Target, an ATP synthase alpha subunit C-terminal domain-containing protein from Alphaproteobacteria: MKLELAQYREMAAFAQFGSDLDASTQKLLNRGSKLTELLKQKQFSPMTVAEQVISVFCGVRGYLDDIELKDIAQFESKIIEKCKSEKPEIIESISASGKLEEDTEKLLVEIINEFKKNLN

Starting binder, a nanobody: QVQLQESGGGLVQPGGSLRLSCAASGDIVITIMTGWYRQAPGHQRELVAVKMDAGPTAYTESVKGRFTISRDNARKMVYLQMNSLKPEDTAVYYCNADVLLIRNNPLLQYEYWGQGTQVTVSS

Computed backbone of the complex, before any changes:
């Protein structure tokens, strides 16, 4: 089982050459580091399909970009908890369909944005 | 399972353009990252371009400003627009993707490759 994204690892090698990377590449490397951390943690944690989808969605869509690596596990846990308590239909929809439907995605985005506002 | 199928390669003159396409099929839940690699005869395969789903892109230095990676989520397509082509761009181009599939096991991250499409730039 791979624990890291192959493309991210190749791009991360360029980070050893310092700050001359363009902004888009730096953003990709930052997001890739967050996703790599998420995937490592899931190797050791039993998660349902819906919980896994929510977690990876946060990483892919950039909601972890401003979250430090050491805080990702807690952020993930709290987002999942908030979905379960406030909008369980998100988890129910993903579990039933095996997909992240457009309407469900909108609800998930709302919960993530609300949670992130309350961090400050 | 997931399959990736490239198309759009061919023979083109220097300065010309090609658009490569990569069609993904299968029950993909989330595409995490997609990319294009290329391999010229006698060389190692190298990363050309990478894109996160609805996110940032990165390119190898030799193609910056000339190549653009893009994605059509509705059609499950990834594209590589290649402009101002040079003889040095001659290679087999491979589509690659990291995806999340539904299984009972929480560690269901998979990497897939296409079969490759030939791009030849010659005068």
């Amino acid at each position: 089982m791979k624990l890291e994204l192959a493309q991210y690892r190749e791009m991360a090698a360029f980070a050893q050459f310092g700050s001359d990377l363009d902004a888009s590449t730096q953003k990709l490397l930052n997001r890739g580091s967050k996703l790599t951390e998420l995937l490592k943690q899931k190797q050791f944690s039993p998660m349902t399909v819906a919980e896994q989808v929510i977690s990876v969605f946060c990483g892919v869509r950039g909601y972890l970009d401003d979250i430090e690596l050491k805080d990702i596990a807690q952020f993930e846990s709290k987002i999942i908890e908030k979905c379960k308590s406030e909008k369980p239909e998100i988890i129910e929809s993903i579990s039933a369909s095996g997909k992240l439907e457009e309407d469900t995605e909108k609800l998930l985005v709302e919960i993530i944005n609300e949670f992130k506002k309350n961090l400050n | 399972q997931v399959q990736l199928q490239e198309s759009g390669g061919g023979l083109v003159q220097p300065g010309g353009s090609l658009r490569l396409s990569c069609a993904a099929s299968g029950d993909i839940v989330i595409t995490i990252m997609t990319g294009w690699y290329r391999q010229a005869p006698g060389h190692q395969r190298e990363l050309v371009a990478v894109k996160m789903d609805a996110g940032p892109t990165a390119y190898t230095e030799s193609v910056k400003g000339r190549f653009t990676i893009s994605r059509d989520n509705a059609r499950k397509m990834v594209y590589l627009q290649m402009n101002s082509l040079k003889p040095e761009d001659t290679a087999v181009y491979y589509c690659n993707a990291d995806v999340l599939l539904i299984r009972n096991n929480p560690l269901l991250q998979y990497e897939y490759w296409g079969q490759g499409t030939q791009v030849t730039v010659s005068s």

The site is mostly helical, with a polar patch around target Gln7 and Glu10, a stretch from target Ser24 to Arg31, and a hydrophobic face around target Val53, Val56 and Phe57. Numbering is sequential along each chain, and residues belong to the binder unless marked as the target's. All structures and outcomes here are computed, not measured.

## Step 1

The edits are p.Thr34Glu, p.Pro56Leu, p.Asn96Lys and p.Asp98Glu. Thr34 grazes target Gln7, Asn96 hydrogen-bonds to it, Pro56 rests on target Lys27, Leu28 and Arg31, and Asp98 meets target Leu5. Once these edits are in the sequence, predicted affinity is higher, and the variant becomes the current lead.

Leu56 keeps proline's partners, Lys96 lies against target Gln7, and the longer Glu98 hydrogen-bonds to the backbone of target Ala6 and Gln7. Met33 and Gly35 add backbone bonds to target Gln7. This network may outweigh two lost salt bridges, though no edit is isolated.

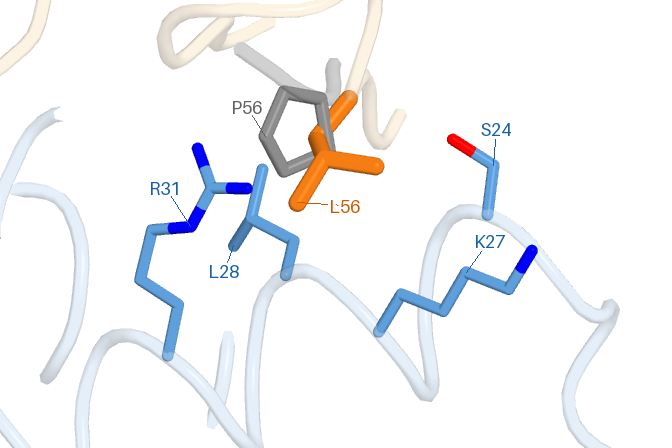
The p.Pro56Leu edit beside target Lys27, Leu28 and Arg31, with the old side chain gray, the new one orange and target residues blue. Dashes in these pictures mark polar contacts in a single prediction; the text goes by what most predictions agree on, which may be fewer bonds.

## Step 2

Here p.Ile32Tyr alters a CDR1 contact with target Leu3, and p.Met52Trp a CDR2 contact with target Leu28 and Arg31. The prediction: a far worse binder. No reliable complex emerges, possibly because one or both aromatic rings are too bulky.

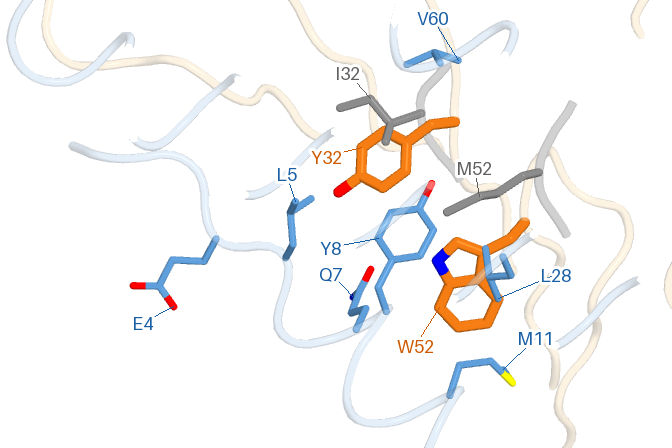
The p.Met52Trp and p.Ile32Tyr edits near target Leu5, Gln7, Leu28 and Val60.

## Step 3

This step pairs p.Asp53Lys with p.Ile102Trp. Asp53 forms a salt bridge with target Arg61, while Ile102 sits against target Val49 and Gly98. This form is predicted to grip the target far less tightly, and its placement is uncertain. Lysine could repel the arginine, and tryptophan could crowd the CDR3 contact.

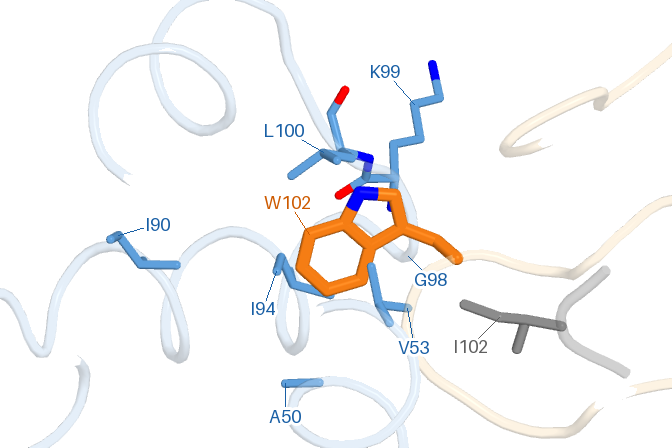
The p.Ile102Trp edit, overlaid on the current lead's pose, near target Val53, Gly98 and Leu100.

## Step 4

The edits are p.Ala54Gly and p.Gln109Leu. Ala54 skims target Arg31, and Gln109 touches target Leu3 and hydrogen-bonds to the backbone of target Glu4. Against the current lead, the pair is predicted to make a better binder, and both edits are carried forward.

Leu109 only brushes target Glu4, Leu5 and Leu39, and Asp53 loses its salt bridge. Leucine may suit these partly nonpolar surroundings, but the contacts do not explain the gain.

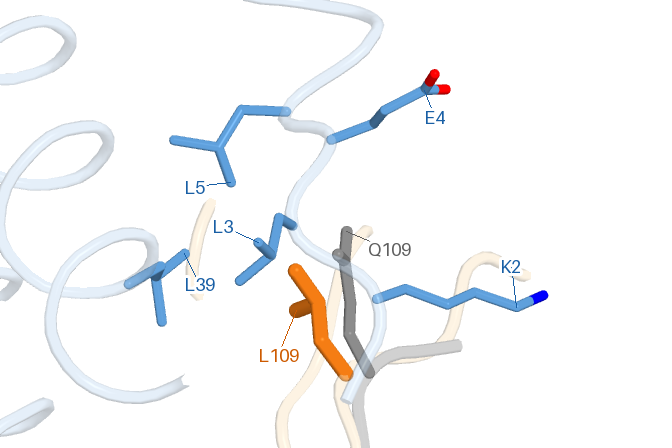
The p.Gln109Leu edit beside target Leu3, Glu4, Leu5 and Leu39.

## Step 5

Next come p.Leu56Val, at the contact with target Lys27, Leu28 and Arg31, and p.Leu100Arg, at the contact with target Val56. With both in the sequence, expected affinity is much lower. The binder finds no dependable position. Valine shortens one contact, and arginine brings charge to a hydrophobic surface; either may be responsible.

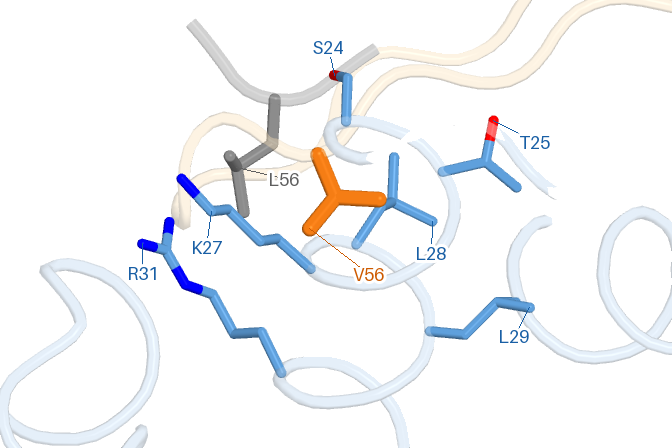
The p.Leu56Val edit, overlaid on the current lead's pose, beside target Lys27, Leu28 and Arg31.

## Step 6

The edits are p.Ile30Leu and p.Asn105Ala. Ile30 lies on target Val56, Phe57 and Val60, whereas Asn105 just reaches target Val49. The prediction: essentially no change in binding, so the current lead stands. Leu30 retains target Val56 and Phe57, and Ala105 has no lasting partner. Similar aliphatic side chains appear to serve at position 30.

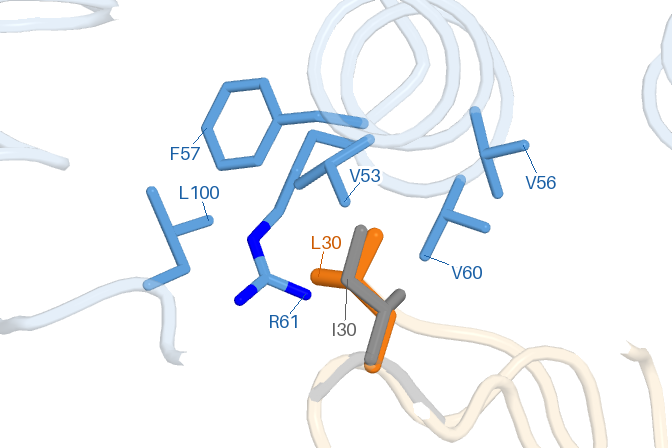
The p.Ile30Leu edit among target Val53, Val56, Phe57 and Val60.

## Step 7

In CDR2, p.Thr57Gly changes a residue whose backbone bonds to target Ser24, and p.Tyr59Phe one that grazes target Met11. This form is predicted to grip about as tightly and is not adopted. Both contacts persist, consistent with a backbone bond that needs no side chain.

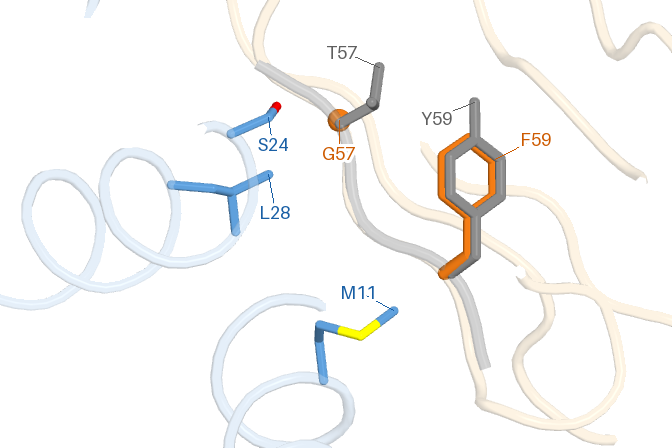
The p.Thr57Gly and p.Tyr59Phe edits near target Met11, Ser24 and Leu28.

## Step 8

This step combines p.Tyr59Ile, at the fringe of target Met11, with p.Leu100Ile, where leucine rests on target Val56. Against the current lead, predicted binding is about unchanged, and neither edit is kept. Ile59 remains peripheral. Ile100 loosens its contact, but Ile102 gains target Val53, perhaps compensating.

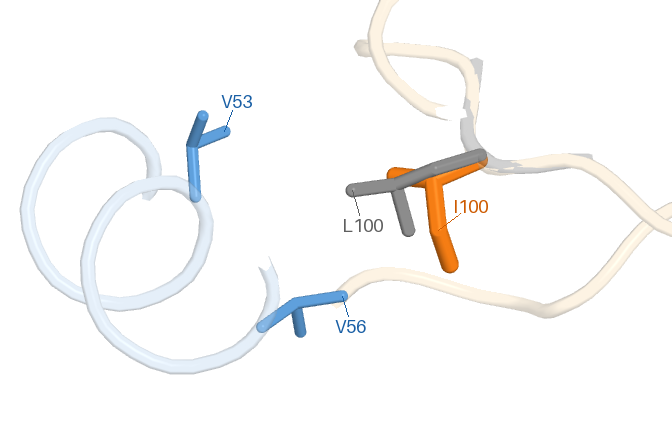
The p.Leu100Ile edit beside target Val53 and Val56.

## Step 9

The edits are p.Val29Ala, p.Met33Ser, p.Lys96Asn and p.Tyr110Glu. Val29 touches target Val53, Met33 meets target Gln7, Tyr8 and Leu28, Lys96 lies along target Gln7, and Tyr110 has no stable partner. Once these are introduced, predicted affinity is lower.

Ser33 and Asn96 hydrogen-bond to target Gln7, but Gly35 no longer does, and Tyr37 loses its bond to target Glu10. Ala29 leaves target Val53. Thinner packing and a disturbed polar network may both contribute.

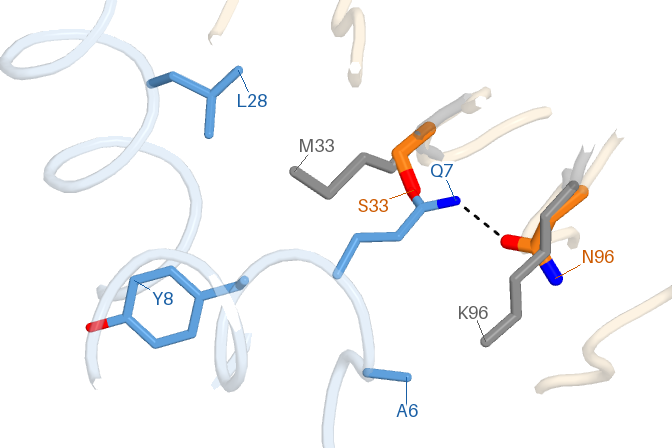
The p.Met33Ser and p.Lys96Asn edits around target Gln7, Tyr8 and Leu28.

## Step 10

Here p.Gly55Leu and p.Tyr59Gln replace residues that skim target Ser24 and Met11, respectively. The prediction: no real change in binding, leaving the current lead in place. Leu55 gains a backbone bond to target Ser24, while Gln59 stays marginal. Neither side chain appears to engage the target much.

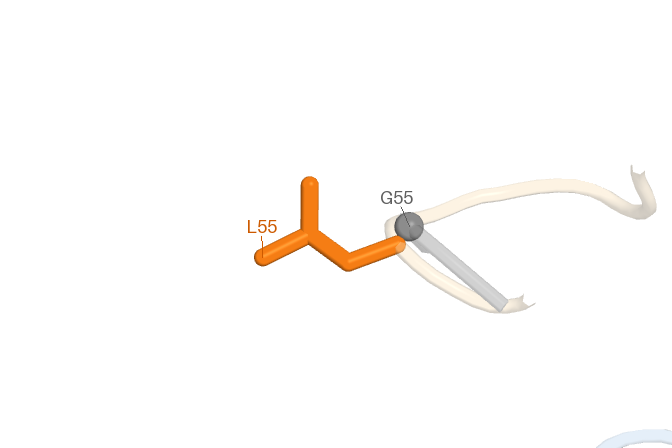
The p.Gly55Leu edit, with no target residue close enough to be drawn.

## Step 11

The edits are p.Met33Ser and p.Pro106Arg. Met33 touches target Gln7, Tyr8 and Leu28 and bonds to the glutamine through its backbone; Pro106 makes no consistent contact. This form is predicted to grip more tightly and becomes the current lead.

Ser33 keeps the backbone bond and adds a side-chain bond to target Gln7. Arg106 merely brushes target Val49, and Asp53 regains its salt bridge. The hydroxyl plausibly helps, but serine also features in step 9, so any benefit may depend on neighbors such as Lys96.

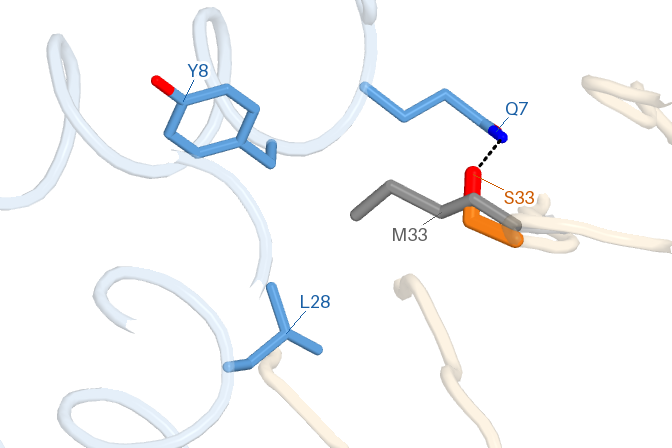
The p.Met33Ser edit beside target Gln7, Tyr8 and Leu28.

## Step 12

Together, p.Glu34Thr, p.Leu56Pro, p.Lys96Asn and p.Glu98Asp reverse step 1. Glu34, Lys96 and Glu98 border target Gln7, and Leu56 spans target Lys27, Leu28 and Arg31. Against the current lead, the reversal is predicted to leave a poorer binder.

Pro56 misses target Arg31, and Asp98 bonds to target Ala6 alone. Although Asn96 bonds to target Gln7, Ser33 and Gly35 lose their backbone bonds to it. This again suggests that the network matters more than the peripheral salt bridges, which return.

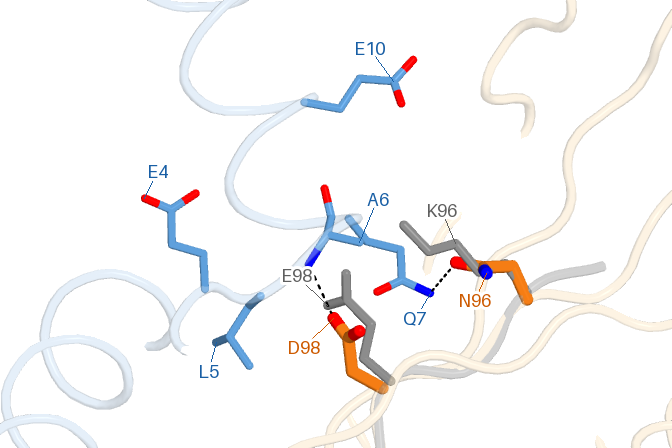
The p.Glu98Asp and p.Lys96Asn edits near target Leu5, Ala6, Gln7 and Glu10.

## Step 13

The edits are p.Ser33Gly, p.Leu56Ile, p.Lys96Arg and p.Leu100Tyr. Ser33 and Lys96 engage target Gln7, Leu56 covers target Lys27, Leu28 and Arg31, and Leu100 meets target Leu39 and Val56. With these in place, computed affinity is lower.

Ile56 keeps its partners, Tyr100 loses target Leu39, and Arg96 forms a salt bridge with target Glu10. However, Gly33, Gly35 and Tyr37 largely disengage from target Gln7, which may cost more than the bridge provides.

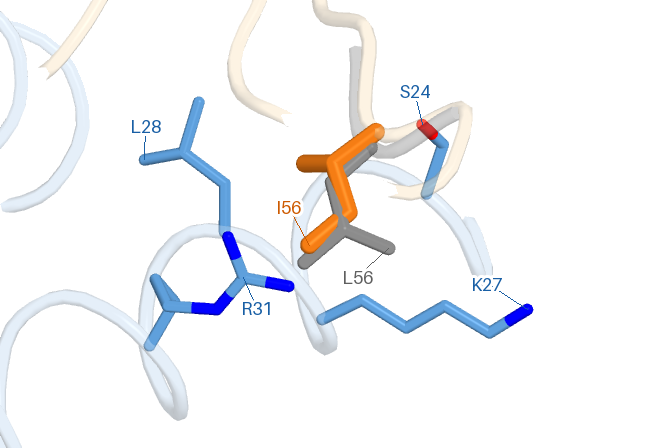
The p.Leu56Ile edit beside target Lys27, Leu28 and Arg31.

## Step 14

This step combines p.Met52Trp, p.Lys96Ser, p.Glu98Leu and p.Glu111Val. Met52 rests on target Leu28 and Arg31, Lys96 and Glu98 engage target Gln7, and Glu111 has no regular partner. The prediction: a much worse binder.

The nanobody docks differently, with Trp52 and Leu98 against target Gln52, Val111 near target Val49, and Ser96 disengaged. Leucine cannot make glutamate's side-chain hydrogen bonds, and tryptophan may not fit the original site, as in step 2.

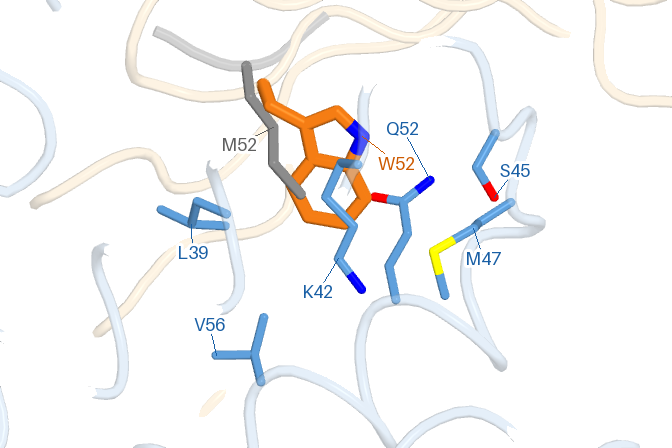
The p.Met52Trp edit near target Leu39, Lys42, Met47 and Gln52, with the current lead overlaid on the variant's pose.

## Step 15

The edits are p.Val29Ile, p.Val50Phe, p.Leu56Asn and p.Asn105Phe. Val29 touches target Val53, Val50 meets target Gln7, Met11 and Leu28, Leu56 covers target Lys27, Leu28 and Arg31, and Asn105 grazes target Val49. This form is predicted to grip far less tightly.

Ile29 and Phe50 gain contacts, but Asn56 loses target Arg31 and Ser33 loses its backbone bond. The Phe50 ring may crowd target Gln7, and asparagine may suit nonpolar packing poorly.

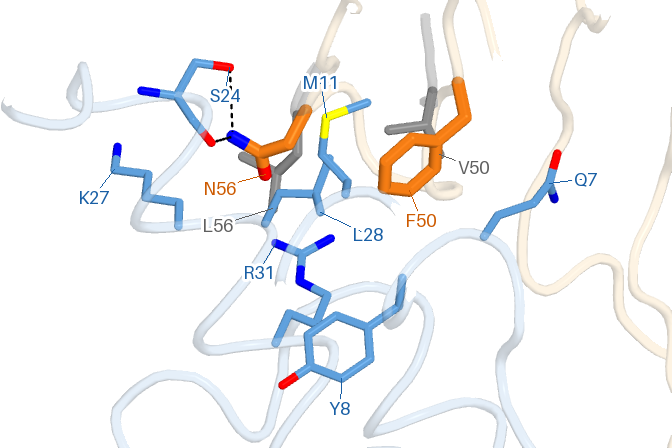
The p.Val50Phe and p.Leu56Asn edits near target Gln7, Met11, Leu28 and Arg31.

## Step 16

Here p.Glu34Gln alters a light contact with target Gln7, and p.Leu107Trp replaces a residue lying on target Gln52 and Val53. Against the current lead, the pair is predicted to make a far poorer binder.

Trp107 reaches target Leu39 and Lys42 and hydrogen-bonds to target Gln52, but both it and Ile30 lose target Val53, and Leu100 loses target Leu39. The ring may displace useful packing, although removing the charge at position 34 could also matter.

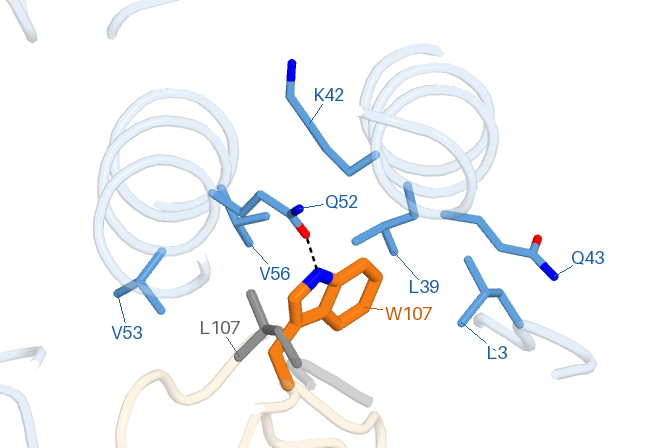
The p.Leu107Trp edit among target Leu39, Lys42, Gln52 and Val53.

## What the predictions favor

The best design is that of step 11, which also carries the edits of steps 1 and 4. It is predicted to bind far better than the starting nanobody, with a confidently modelled interface.

Final sequence: QVQLQESGGGLVQPGGSLRLSCAASGDIVITISEGWYRQAPGHQRELVAVKMDGGLTAYTESVKGRFTISRDNARKMVYLQMNSLKPEDTAVYYCKAEVLLIRNNRLLLYEYWGQGTQVTVSS

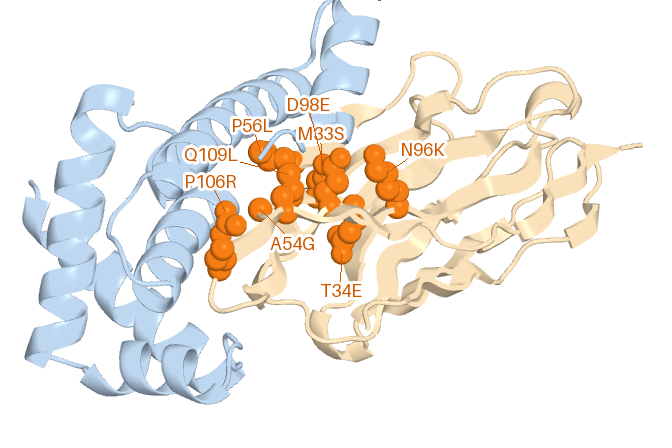
The final complex, with the target pale blue, the binder pale orange and side chains that differ from the start as orange spheres.

The predictions favor a polar network around target Gln7: a small hydroxyl at Ser33, the Gly35 backbone, and long side chains at Lys96 and Glu98, with Tyr37 bonding to target Glu10. In CDR2, they favor nonpolar Val50, Met52 and Leu56 around target Leu28, and acidic Asp53 facing target Arg61. Aliphatic side chains at positions 29, 30, 100, 102 and 107 cover the face around target Val49, Val53 and Val56. Positions 55, 57 and 59 appear tolerant.

Although the edits are never tested singly, the predictions argue against large aromatics at positions 32, 50, 52, 100, 102 and 107, positive charge at 53 or 100, shorter side chains at 56, and new contacts gained at the expense of the network around target Gln7.